# Mutating a minibinder against phage DNA packaging Nu1

Let us begin with a phenylalanine. Its ring sat on a long helix of our target, the phage DNA packaging protein Nu1 from Alteromonadales, amid a surface of valines, leucines and isoleucines edged with acidic residues. Across that surface lay a minibinder of 64 residues, which a script mutated, always working from the best design so far, the current lead. Every structure here was predicted, and every verdict on binding was computed from those structures rather than measured.

Here is the target: MIVNRAELADVLGVSVVTIDNRIARGLPVERKGREGKSYKFETSDVIDWHVKNQISKDNPQGTPEGASNGSPSDLKQRKLEAETEISELERDKRRIELAEKKGLVVLVEDVVQGFANEIANLRAQLLNLPRRVAPLIVGEMHEDRVKEVLEDEIDILLTELHERALKEAEELNDE

And here is the starting binder: MLEQLKEDIRTQAFIIRLAKEFKQSPEIIKFLEKRYETMLMIREMILENPDIAEELKIPVSALQ

Folding the sequences together gives this model.
């Protein structure tokens, strides 16, 4: 008897998602679903598969062939496999944590170097300020005019610093 | 690197005082103050994470 996926779910008393999971585990299909076409199943093959894998309403996960829980050597093997998996997960966790820390270190180094570069540039410009200002204030007798010249020159330096910081932020966003 | 950052923090504080003395715009002063706060935050991050501080050290030859 041929049924589709929804009909099979009704026959077995399970959800369609459960049917999809069993397909992934090797549930026999008469015809695989394709674009716009449904799966088809032969009910006798489906029942044989469930019996072979001991799947029932009371045991929905089944007991795979070759699995045994009664032997002491099987329990020891399962314990070793679990301990190995835990050890591998712990190793992977530590590797992820180390990669995150290395990424943070590289970022902090770049930022600190950027501050050092900009401070050094600004310091050099401030040391050159007397040479830039002197020709602008020669012969000026009013203190307020001298203050205005200095304010204007300092505004140039700090505005250039601010604009460079904005431009660098734009370049990081373009990556 | 930590010693360079400490020196740059002091210089940044001086630059903020200079900007206020010469009546720079509030936008510029706010930018400089944000930058100072970022430097302080990075200093604290380095101090709280000794492993990062060890990896962030500049080789002694680069400091001399």
């Amino acid at each position: 008897m041929i049924v589709n996926r929804a009909e099979l779910a009704d026959v077995l008393g399970v959800s369609v998602v459960t049917i999809d999971n069993r397909i992934a585990r090797g549930l026999p299909v008469e015809r695989k679903g394709r674009e716009g076409k449904s799966y088809k199943f032969e009910t006798s093959d489906v029942i044989d598969w469930h019996v072979k894998n001991q799947i029932s309403k009371d045991n929905p996960q089944g007991t795979p062939e070759g699995a045994s829980n009664g032997s002491p050597s099987d329990l020891k093997q399962r314990k070793l496999e679990a301990e190995t998996e835990i050890s591998e997960l712990e190793r992977d966790k530590r590797r992820i944590e180390l990669a995150e820390k290395k990424g943070l270190v590289v970022l902090v180094e770049d930022v600190v170097q950027g501050f050092a570069n900009e401070i050094a540039n600004l310091r050099a410009q401030l040391l050159n300020l007397p040479r830039r200002v002197a020709p602008l204030i020669v012969g000026e007798m009013h203190e307020d005019r001298v203050k205005e010249v200095l304010e204007d020159e300092i505004d140039i330096l700090l505005t250039e610093l601010h604009e460079r910081a904005l431009k660098e932020a734009e370049e990081l966003n373009d990556e | 690197m930590l010693e360079q950052l400490k020196e740059d923090i002091r210089t940044q504080a001086f630059i903020i005082r200079l900007a206020k003395e010469f009546k720079q715009s509030p936008e510029i002063i706010k930018f400089l103050e944000k930058r100072y706060e970022t430097m302080l935050m990075i200093r604290e991050m380095i101090l709280e994470n000794p492993d990062i501080a060890e990896e962030l050290k500049i080789p002694v030859s680069a400091l001399q």

That phenylalanine was the target's Phe115, and the binder's second helix rested against it while the first ran past target Ile119 and Leu122. The turn between the two binder helices met target Glu151, Ile154 and Leu158. At the opposite end, the binder's tail reached target Leu104 and Val105.

## Design 1: Leu18→Met and Gln24→Met

We start with two mutations around the turn. Leu18, on the binder's first helix, touched target Ile154. Gln24, in the turn itself, hydrogen-bonded to the backbone of target Glu151 and Asp155 and lay against Ile154, Asp155 and Leu158.

The pair was predicted to impair binding, and the binder could no longer be placed reliably. Methionine cannot replace an amide's hydrogen bonds, which made position 24 a suspect, but this design could not separate the two mutations.

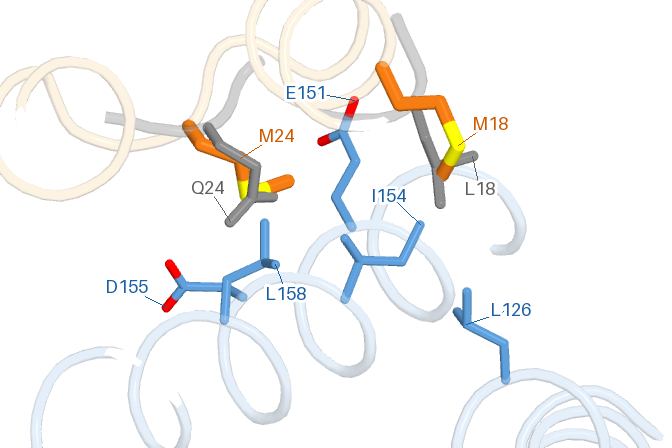
Gln24→Met and Leu18→Met, with old side chains in gray, new ones in orange, and target Leu126, Glu151, Ile154, Asp155 and Leu158 in blue. Each close-up shows one of several predicted models, with close polar atoms joined by dashes; only those that persist from model to model count as bonds in the text.

## Design 2: Phe22→Tyr

At the end of the first helix, the binder's Phe22 nestled against target Leu150, Glu151 and Ile154. Tyrosine added just a hydroxyl.

Predicted binding was reduced. The ring stayed with Glu151 and Ile154 but lost Leu150, perhaps because a polar tip suited that greasy spot poorly.

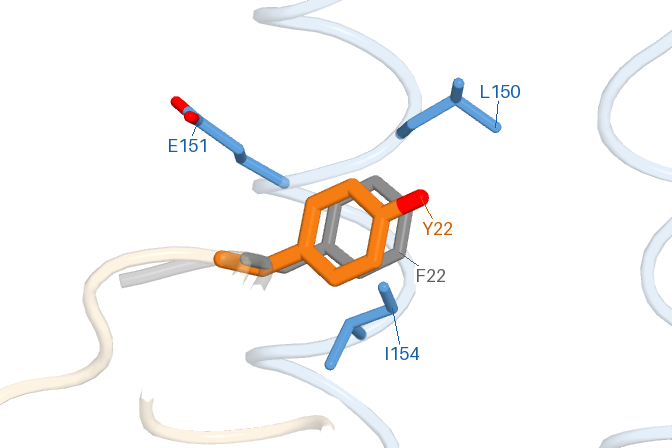
Phe22→Tyr beside target Leu150, Glu151 and Ile154.

## Design 3: Met39→Tyr

Now to the middle of the site, where Met39, on the binder's second helix, touched target Phe115 and Ile119. What did a tyrosine do there?

It was expected to hurt binding. Tyr39 met Phe115 and even hydrogen-bonded to its backbone, though it no longer reached Ile119. A rigid ring may have fitted less easily than a flexible chain, whatever the new bond offered.

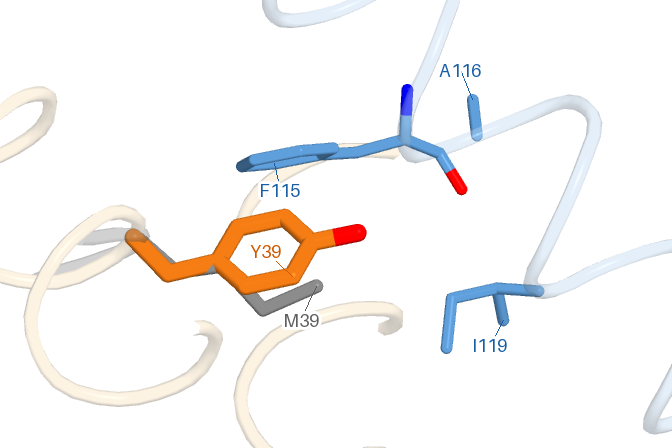
Met39→Tyr with target Phe115, Ala116 and Ile119.

## Design 4: Ala19→Leu

Ala19, on the binder's first helix, only grazed target Leu158. Here it became the larger leucine.

This mutation was predicted to impair binding. Leu19 did settle against Leu158, but binder Leu32 lost that same partner, and binder Phe31 lost target Leu161. The added bulk probably displaced packing that the second helix already supplied.

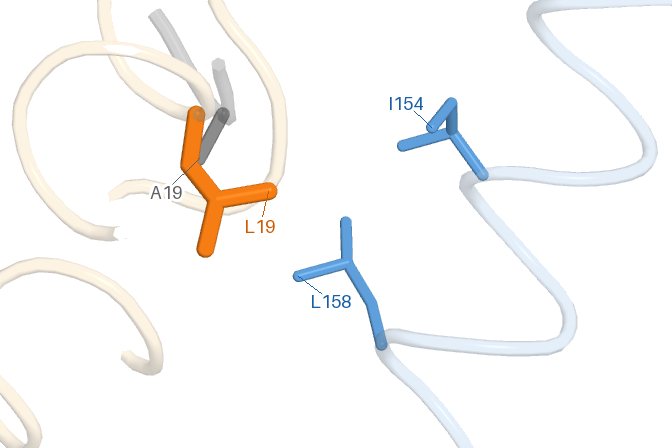
Ala19→Leu near target Ile154 and Leu158.

## Design 5: Phe22→Val and Met39→Leu

Branched side chains next replaced both the binder's Phe22, which touched target Leu150, Glu151 and Ile154, and its Met39, which bridged target Phe115 and Ile119.

Predicted binding was reduced, leaving the starting binder as the current lead. Val22 missed Leu150, and Leu39 kept only Phe115. Among other shifts, binder Gln24 lost its bond to the backbone of target Glu151, while binder Glu7 gained a salt bridge to target Arg123. Shorter reach was a plausible cause, though neither mutation could be blamed alone.

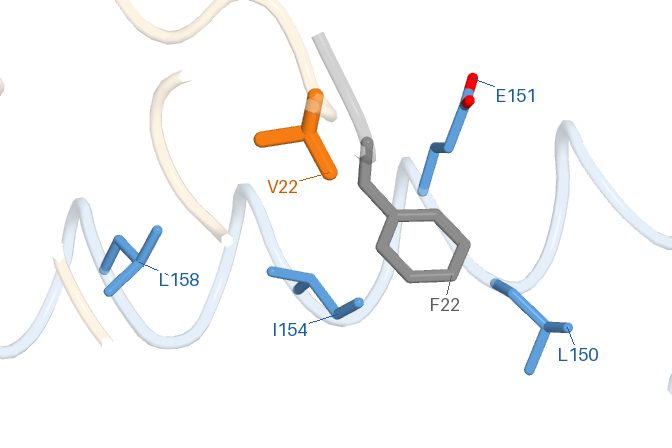
Phe22→Val with target Leu150, Glu151, Ile154 and Leu158.

## Design 6: Arg17→Glu

Arg17, on the binder's first helix, had no lasting contact with the target. Glutamate reversed its charge.

The mutation was predicted to improve binding, and this design became the current lead. Glu17 found no steady partner either, but the binder shifted. In its tail, Leu56 gained a backbone hydrogen bond with target Val108, and Lys57 came against target Val106 and Leu107. In exchange, binder Asp51 gave up a salt bridge to target Lys101, and binder Ile52 left target Leu104 and Val105. The reseated tail may have brought the gain, but the contacts did not explain how position 17 moved it.

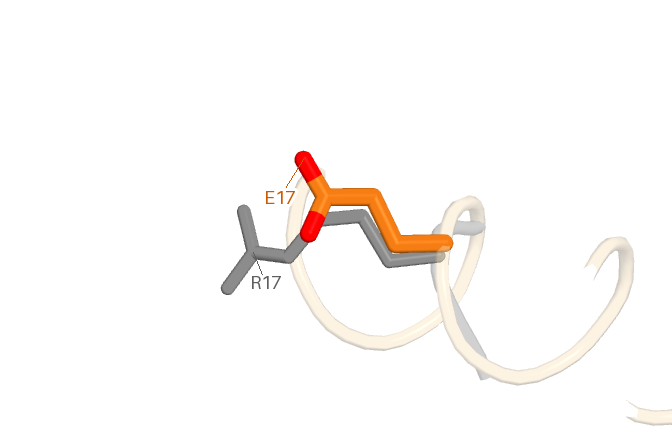
Arg17→Glu, with the old binder laid onto the new pose and no target residue near enough to draw.

## Design 7: Leu18→Arg

With Glu17 carried forward, its neighbor Leu18, which leaned on target Ile154, became arginine.

Predicted binding was sharply reduced. Arg18 made no steady contact, the pose shifted, and the tail traded its new contacts for several of its old ones. A charged group was presumably a poor substitute for leucine beside a hydrophobic patch.

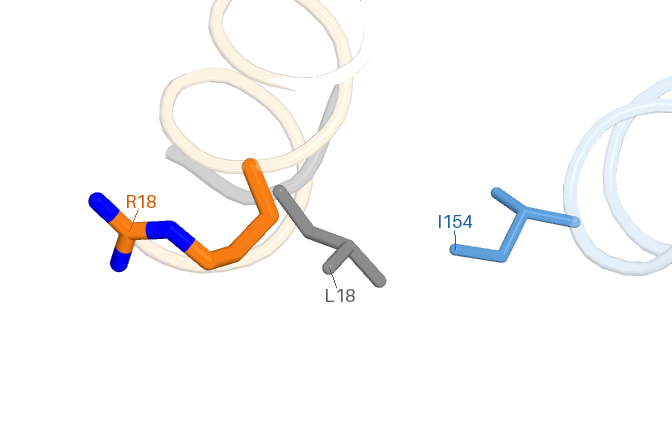
Leu18→Arg beside target Ile154.

## Design 8: Glu48→Gln

Glu48, late in the binder's second helix, had no regular partner on the target. Glutamine kept its shape and removed its charge.

Predicted binding was essentially unchanged, and the current lead stood. Gln48 also stayed unengaged, which suggested that this charge mattered little. Binder Leu18 lost touch with target Ile154, and binder Thr38 with target Phe115, at no evident cost.

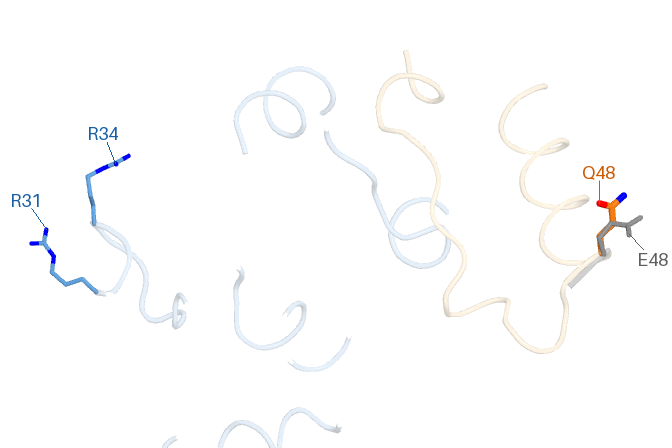
Glu48→Gln with target Arg31 and Arg34.

## Design 9: Met39→Lys and Lys57→Arg

In the current lead, binder Met39 touched only target Phe115. Lys57, in a short strand of the tail, formed a salt bridge with target Glu100 and touched target Met1, Val105, Val106 and Leu107. They became lysine and arginine, respectively.

Together they were expected to help binding, and both passed into the current lead. Lys39 still lay on Phe115, as lysine's long hydrocarbon stem allows. Arg57 kept the salt bridge and the strand contacts, and reached target Ile96 instead of Met1. Elsewhere, binder Asp8 left target Ile119 for Phe115 and a hydrogen bond to the backbone of Ala116, while some other packing came and went. Either mutation, or both, could have produced the gain.

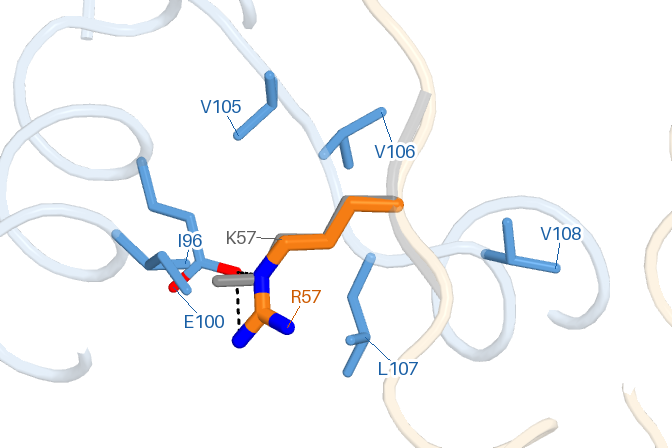
Lys57→Arg, with the old binder laid onto the new pose, among target Ile96, Glu100 and Val105 through Val108.

## Design 10: Lys23→Asn

Back at the turn, the binder's Lys23 sat near another positive charge, target Lys147. It became a short, neutral asparagine.

Predicted binding was improved, so Asn23 joined the current lead. It hydrogen-bonded to target Glu151. One mutation probably did two jobs here, relieving a repulsion and adding a polar contact.

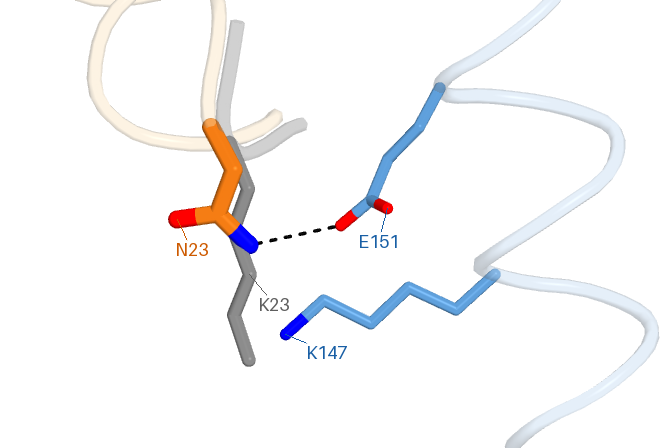
Lys23→Asn with target Lys147 and Glu151.

## Design 11: Leu18→Met

The binder's Leu18, resting on target Ile154 in the current lead, again became methionine, this time alone.

The mutation left predicted binding about the same and was not kept. Met18 merely brushed target Leu126 and Ile154, so another hydrophobic chain seemed tolerable. Think back to the first design: this pointed toward Gln24→Met as the trouble there, although the surrounding sequence had since changed.

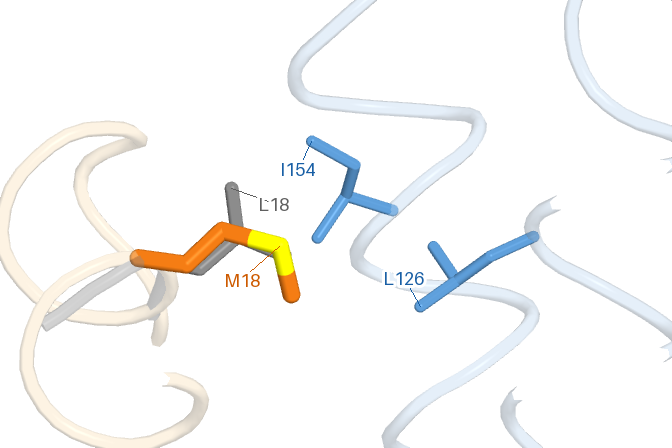
Leu18→Met near target Leu126 and Ile154.

## Design 12: Asp8→Arg

Asp8, on the binder's first helix, touched target Phe115 and hydrogen-bonded to the backbone of Ala116. Arginine changed both its length and its charge.

This was predicted to impair binding severely. No dependable pose emerged, so there were no new contacts to read. A long side chain may have had no room so near the target's backbone, or its charge may have been unwelcome.

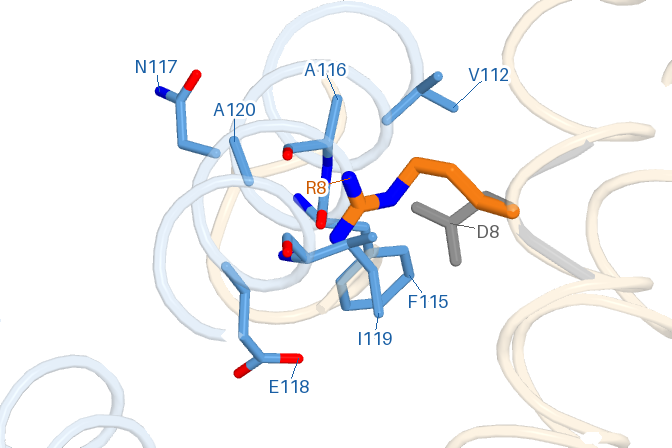
Asp8→Arg, with the variant laid onto the earlier design's pose, beside target Val112 and Phe115 through Ala120.

## Design 13: Lys39→Trp and Glu55→Thr

The binder's Lys39 lay on target Phe115, while Glu55, in the tail, just skimmed target Leu107. They became tryptophan and threonine.

The combination was expected to hurt binding. Each new residue kept its predecessor's contact, but the surroundings rearranged: notably, binder Arg35 left Phe115, and binder Asp8 lost its bond to target Ala116. Crowding by a large ring would fit the earlier tyrosine result, though Thr55 could have contributed.

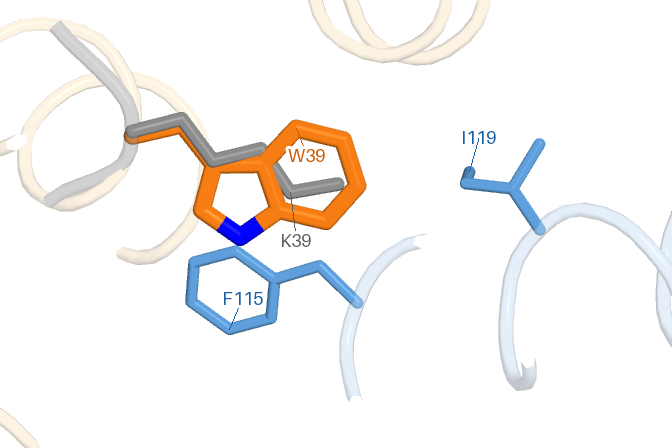
Lys39→Trp with target Phe115 and Ile119.

## Design 14: Asn23→His and Ile42→Asp

Histidine replaced the binder's Asn23, which hydrogen-bonded to target Glu151. Aspartate replaced Ile42, on the second helix, which lightly touched target Val108, Val111, Val112 and Phe115.

Predicted binding was greatly reduced, and the binder's placement became uncertain. Burying a carboxylate among hydrophobic groups is costly, so Asp42 was a likely cause, but losing Asn23 may have mattered too.

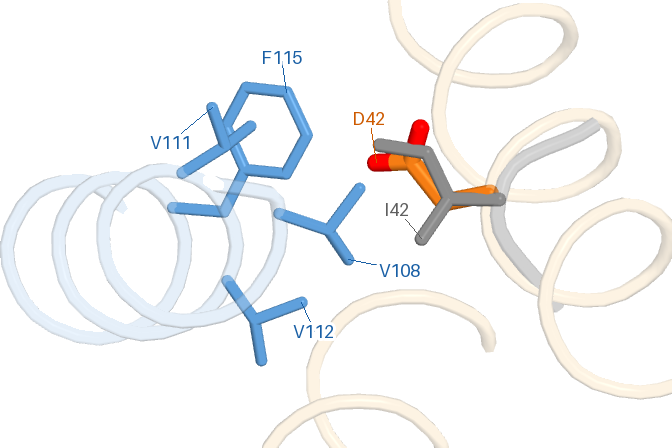
Ile42→Asp, with the variant laid onto the earlier design's pose, among target Val108, Val111, Val112 and Phe115.

## Design 15: Leu18→His and Gln24→Glu

Recall that binder Leu18 touched target Ile154, and binder Gln24 bonded to the backbone of target Glu151 and Asp155. Here they became histidine and glutamate.

The pair was expected to hurt binding badly, and it yielded no trustworthy pose. Charged glutamate cannot donate hydrogen bonds and would have faced acidic neighbors, while histidine brought polarity to a hydrophobic contact. Either could have been responsible.

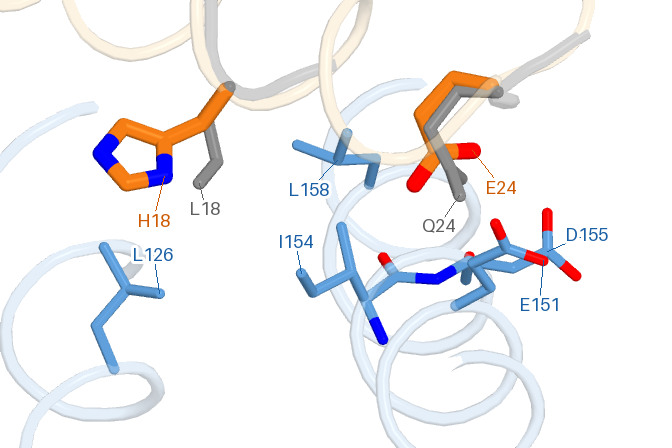
Gln24→Glu and Leu18→His, with the variant laid onto the earlier design's pose, near target Leu126, Glu151, Ile154, Asp155 and Leu158.

## Design 16: Ile46→Val

Ile46, on the binder's second helix, pressed against target Val108. Valine shortened it by one carbon.

Predicted binding was about unchanged, and the current lead stayed. Val46 scarcely reached Val108, suggesting that close packing here contributed little.

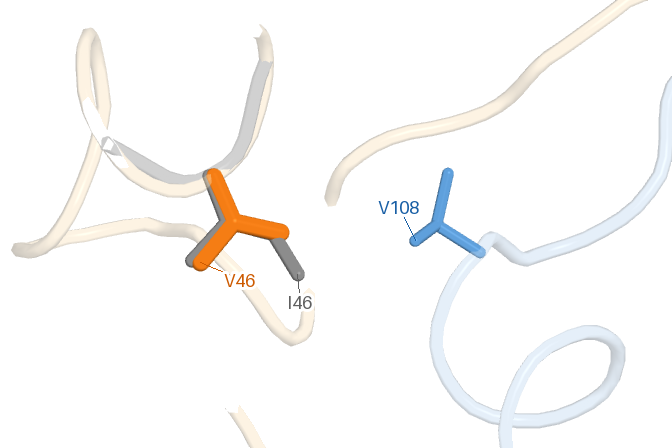
Ile46→Val, with the old binder laid onto the new pose, beside target Val108.

## Arg17→Glu, Lys23→Asn, Met39→Lys and Lys57→Arg together

The best design overall was the tenth, which carried these four mutations. Its predicted binding was greatly improved over the start, and its interface was modelled with confidence.

Here is its sequence: MLEQLKEDIRTQAFIIELAKEFNQSPEIIKFLEKRYETKLMIREMILENPDIAEELRIPVSALQ

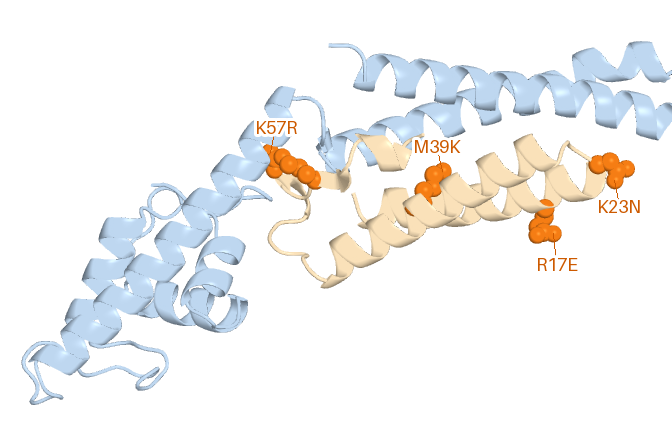
The whole final complex, with the target in pale blue, the binder in pale orange and the side chains that differ from the start as orange spheres.

So what did this target want from a binder? Around target Leu150, Ile154 and Leu158, the predictions favored hydrophobic side chains of fitting size: phenylalanine at binder position 22, leucine or methionine at 18, and a small alanine at 19, with Ile28 and Phe31 extending the contact toward target His162. In the turn they favored neutral amides, Asn23 and Gln24, hydrogen-bonding to the target helix at Glu151 and Asp155.

Around target Phe115, they favored aspartate over arginine at binder position 8, a flexible chain such as lysine at 39, and probably a hydrophobic residue at 42. In the preferred pose, the binder's tail paired its backbone with target Leu104, Val106 and Val108, while its Arg57 formed a salt bridge with target Glu100. Glutamate at binder position 17 was favored without any steady contact of its own.

The predictions argued against arginine at binder positions 8 and 18, tyrosine at 22, extra bulk at 19 and a positive charge beside target Lys147. Less certainly, since most of that evidence came from paired mutations, they also discouraged large rings at 39, a charge at 42 and giving up the amide at 24.